The chemical problem at this site is how to cover a greasy surface while accommodating the charges around it. The target, an inosine/xanthosine triphosphatase from the Microgenomates group, offers aromatic and aliphatic side chains on its helices and strands, alongside lysines, arginines, glutamates and exposed backbone. Every structure and every change in binding that follows is a prediction, and none has been measured.

Here is the target: MRTSTKEGEHSLLNFAERYKKELDGLNLPPDIVVASGSEIKVNAVKEALRFLFPGREFRFRAISVSSEINEQPVGNETITGAENRLKNAEAKWTDEAPKSALFISIENGLFEEKIRGDTRWVDKAVVVIKLPDGRMASFVSGGVIFPKEAVEATSAKSNAGFKSNIVGTTLVEMGFVKNKQDPQSDLTRGAFTRNQQMVGAIMGALIRAGG

And here is the starting design, a 77-residue minibinder: MIEEKVEELKELVKISEKKKIILQIVQAEVAEYVKENIGDDDEEEYISVLSPDEFLYYLARNKKFRFLLDILLDILR

The binder's second helix lies across the nonpolar surface, its third meets the strands and loops, and its fifth rests against a target helix. We compare each variant with the baseline, the best design up to that point.

We begin with Glu45Lys and Val49Met in the third helix. Glu45 sits against the target's like-charged Glu113 and hydrogen-bonds to the backbone of Lys114, while Val49 nestles among the target's Ile115, Val122, Gly143 and Ile145. The pair is predicted to harm binding. Lys45 still touches Glu113 but lacks the hydrogen bond, Met49 trades Ile115 for Val144, and the binder's Ser48 loses its backbone bond to the target's Gly143. Perhaps the longer methionine displaces this segment, though either replacement could be responsible.

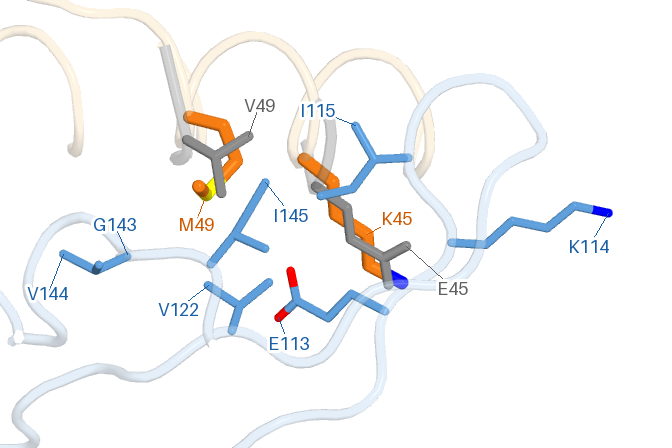
Val49Met and Glu45Lys near the target's Glu113, Ile115 and Gly143, with old side chains gray, new ones orange and target residues blue. In every panel, a dashed line is a polar contact in that particular model; the text goes by what most predictions agree on, which may be fewer bonds.

Next come Gln24Asn and Val49Ser. Gln24, in the second helix, leans on the target's Phe192, and Val49 occupies the niche we just saw. The computed result is a large loss for binding, with no reliable docked arrangement. Serine probably serves a greasy niche poorly, and asparagine may fall short of the ring, but we cannot separate their effects.

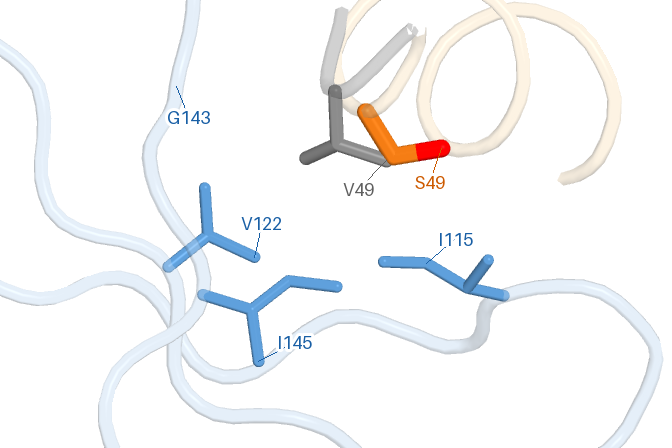
Val49Ser, overlaid on the baseline pose, with the target's Ile115, Val122, Gly143 and Ile145.

In the fifth helix we try Leu68Phe and Ile75Ser. Leu68 only grazes the target's Leu12, whereas Ile75 rests on its Ala16 and Tyr19. Binding-wise, the modelled variant is impaired. The binder shifts, Phe68 finds no lasting contact, and Ser75 merely brushes the target's Asn14, Phe15 and Arg18. Losing nonpolar bulk at 75 is a plausible cause, although the phenylalanine may contribute.

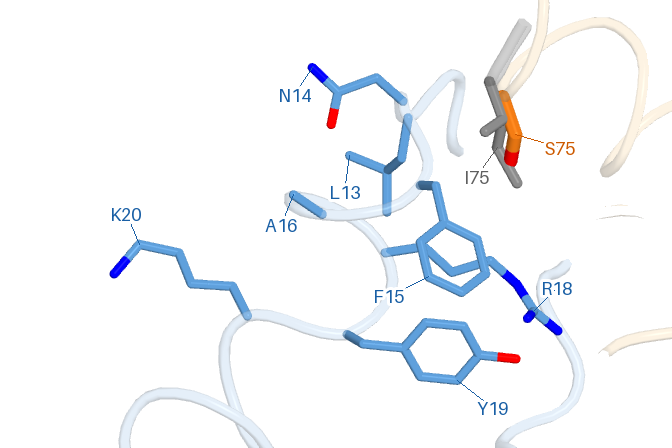
Ile75Ser with the target's helix from Leu13 to Lys20.

Now take Asp42Glu, in the third helix, where the aspartate hardly reaches the target's Lys114. This binder is likely tighter than the baseline. Glu42 lies along that lysine and forms a salt bridge with it, so one extra methylene apparently brings the same charge within range. This becomes our baseline.

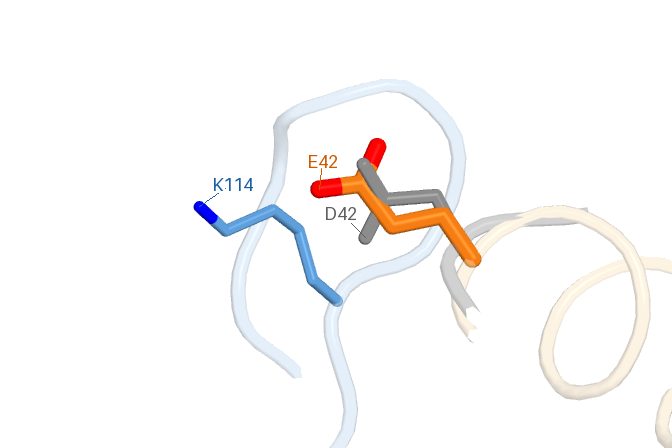
Asp42Glu beside the target's Lys114.

Gln24Ile returns us to the glutamine resting on the target's Phe192. With this replacement, the target is expected to find the binder a far looser partner. No dependable pose emerges, so contacts cannot tell us why. Isoleucine branches right beside the backbone, which may be awkward here.

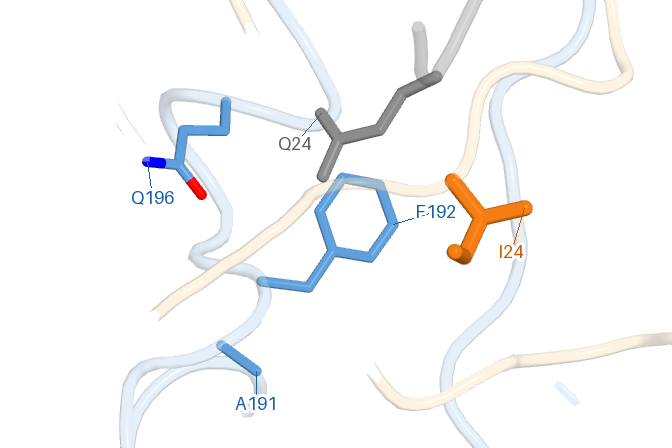
Gln24Ile, overlaid on the baseline pose, with the target's Ala191, Phe192 and Gln196.

Then we pair Gln24Leu with Glu45Asn, replacing that same glutamine and the glutamate that faces the target's Glu113 and bonds to the Lys114 backbone. By prediction, this variant should bind much more avidly than the baseline. Leu24 sits on Phe192, and Asn45 keeps the hydrogen bond while touching both Glu113 and Ile115. The binder's Lys20 also gains a hydrogen bond to the target's Gln196, and Glu42 gains one to the backbone of the target's Arg116.

Asparagine presumably removes charge repulsion while preserving a useful polar group. Leucine branches farther out than isoleucine and may fit the helix and the ring more comfortably. Neither can claim the credit alone, and we carry both forward.

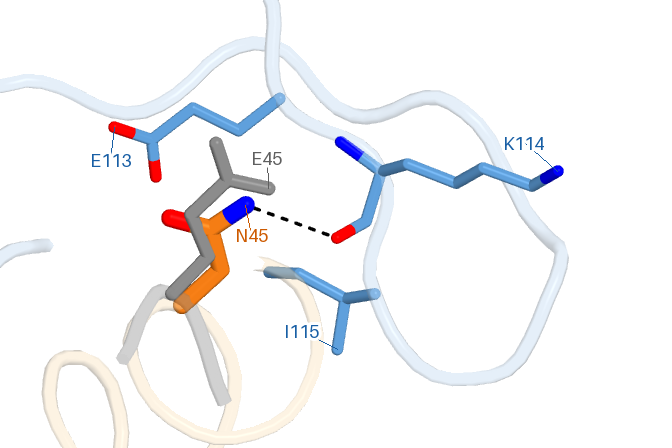
Glu45Asn with the target's Glu113, Lys114 and Ile115.

Consider Tyr46Glu with Lys63Pro. Tyr46, in the third helix, lies against the target's Ile115 and Arg116, while Lys63, in a loop, has no regular partner on the target. The combination is predicted to be very harmful, and the complex has no trustworthy pose. Either the missing ring or the proline's constraint on the backbone might explain it.

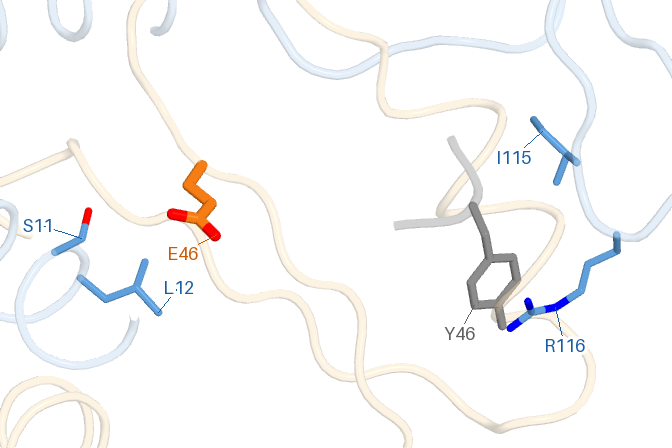
Tyr46Glu, overlaid on the baseline pose, with the target's Ile115 and Arg116.

What about Tyr46Glu alone, exchanging that same ring for a carboxylate? It is a large computed loss for binding, again without a settled pose, so the proline is not needed for the damage. Glutamate could in principle pair with the target's Arg116, but the tyrosine's broad surface against that arginine and Ile115 seems to matter more.

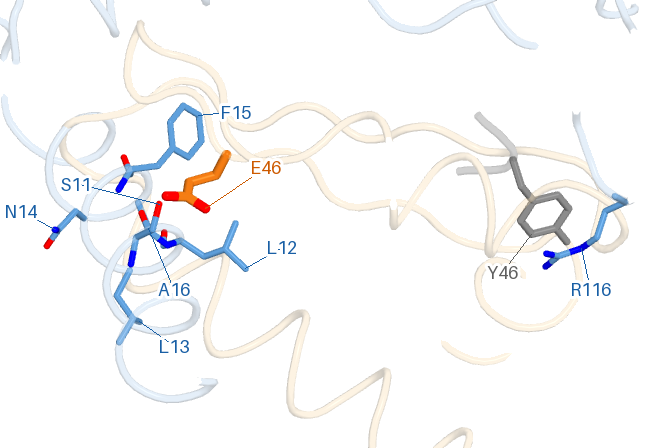
Tyr46Glu, overlaid on the baseline pose, with the target's Arg116 and Ser11 through Ala16.

Tyr46Glu now comes with Ile47Val, which shortens a neighbor that makes no consistent target contact. In the model, binding is severely impaired. No convincing complex forms, and a smaller neighbor evidently cannot make up for the ring.

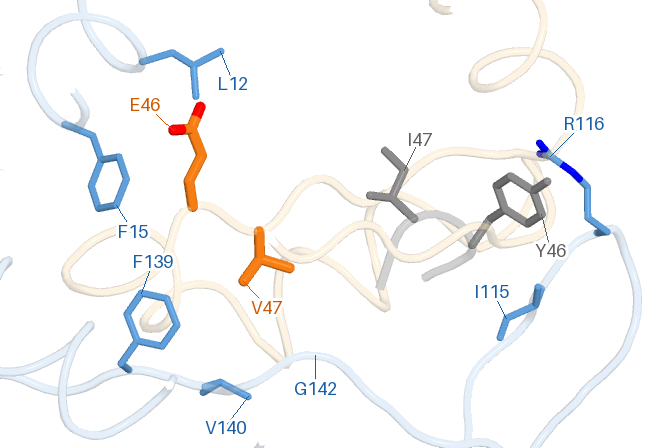
Tyr46Glu and Ile47Val, overlaid on the baseline pose, with the target's Ile115, Arg116 and Phe139.

Another variant joins Tyr46Glu to Asn37Lys, at a second-helix position that just skims the target's Gly8. This binder is likely far looser than the baseline. Its placement is uncertain, and the added positive charge offers no apparent compensation.

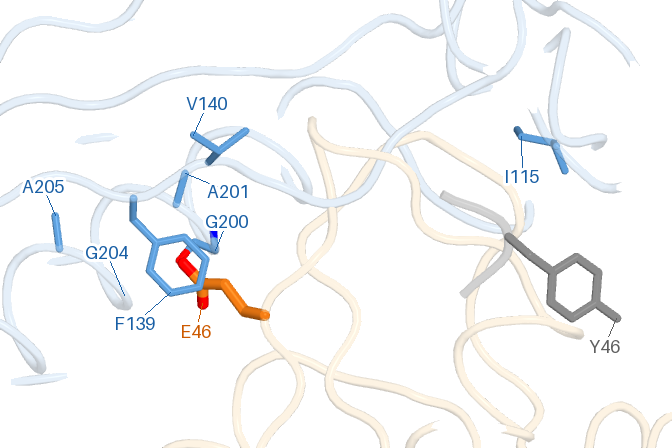
Tyr46Glu, overlaid on the baseline pose, with the target's Ile115, Phe139 and Val140.

We also combine Tyr46Glu with Ile71Val, trimming a fifth-helix residue that rests on the target's Leu13. The target is expected to find this a much looser partner, and again no firm pose appears. Since Tyr46Glu suffices for such a loss, we learn little about the valine.

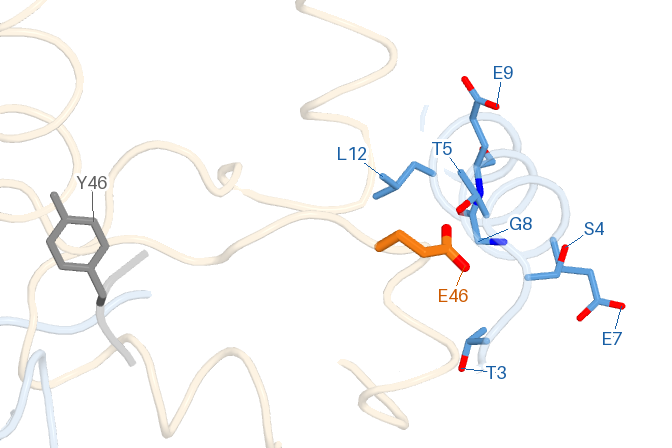
Tyr46Glu, overlaid on the baseline pose, with the target's Gly8, Glu9 and Leu12.

Now consider Glu44Ala and Ile75Leu. In the current baseline Glu44 has no persistent target contact, and Ile75 touches the target's Ala16, Tyr19 and Lys20. The modelled variant should bind more avidly than the baseline. Ala44 remains unengaged, and Leu75 keeps Tyr19 and Lys20. Along the second helix, Leu24, Val26 and Ala28 pick up the target's Gln196, Phe15 and Ser141, respectively, while Tyr33 leaves its Leu12. Both new residues favor helices and may help the binder settle, though the contacts single out neither. We keep both.

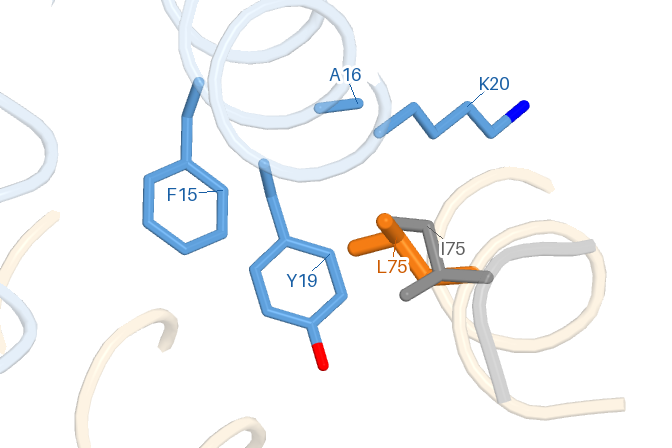
Ile75Leu with the target's Phe15, Ala16, Tyr19 and Lys20.

Asn45Tyr replaces the amide that touches the target's Glu113 and Ile115 and bonds to its Lys114 backbone. It is predicted to be very harmful to binding. There is no credible pose to inspect, but the ring may be too bulky for a place where a compact side chain reaches the backbone.

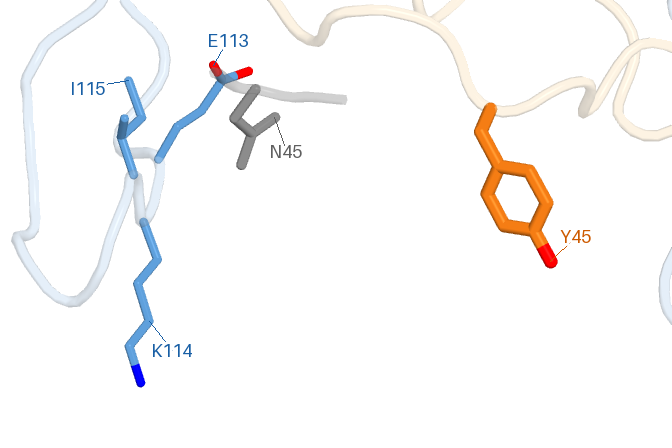
Asn45Tyr, overlaid on the baseline pose, with the target's Glu113, Lys114 and Ile115.

Next are Ile38Gln and Asp74Tyr. Ile38, in the second helix, does not steadily engage the target, while Asp74, in the fifth, forms a salt bridge with the target's Lys20. Together they are computed to be roughly binding-neutral. Gln38 stays unengaged, and Tyr74 lies against the lysine and hydrogen-bonds to it through its own backbone. Leu75 loses that lysine, and Tyr33 replaces Val30 on the target's Leu12. The new interactions may simply balance the old, and the baseline stands.

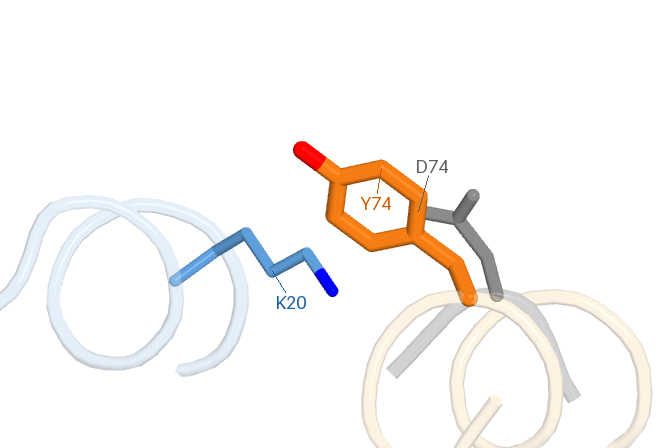
Asp74Tyr beside the target's Lys20.

Take Glu32Leu with Leu75Tyr. Glu32, in the second helix, pairs with the target's Arg208, and Leu75 contacts its Tyr19 and Lys20. Binding-wise, the prediction is essentially unchanged. Leu32 scarcely meets the arginine, Tyr75 rests on Ala16 and Lys20, and Asp74 loses its salt bridge. These charge pairs may be dispensable, or the tyrosine may offset their loss. We adopt neither replacement.

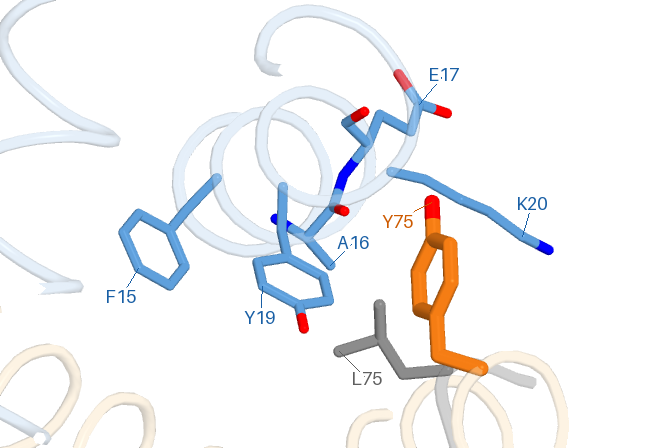
Leu75Tyr with the target's Ala16, Tyr19 and Lys20.

The best design overall therefore carries Gln24Leu, Asp42Glu, Glu44Ala, Glu45Asn and Ile75Leu. It has a confidently modelled interface and is predicted to bind far better than the starting design.

Here is its sequence: MIEEKVEELKELVKISEKKKIILLIVQAEVAEYVKENIGDDEEANYISVLSPDEFLYYLARNKKFRFLLDILLDLLR

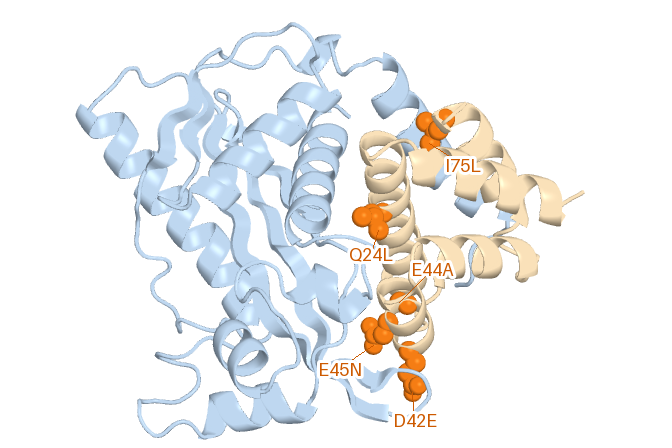
The whole final complex, with the target pale blue, the binder pale orange and side chains that differ from the start as orange spheres.

So what does this target want? The predictions favor a nonpolar face on the binder's second helix, with leucine at 24 against the target's Phe192. Ile21 and Ile25, never varied here, cover the patch around the target's Phe15, Phe139, Val199 and Met203.

In the third helix, they favor a glutamate at 42 to reach the target's Lys114, a compact neutral hydrogen-bonder at 45, and tyrosine at 46 against Ile115 and Arg116. More tentatively, they favor valine at 49, with Ser48 bonded to the target's Gly143 backbone. Position 75 appears to need a sizable hydrophobic side chain, while the salt bridges from 32 and 74 look negotiable.

The clearest things to avoid are isoleucine at 24, tyrosine at 45 and glutamate at 46. Serine at 49 or 75 is also suspect, although each appears only alongside another replacement.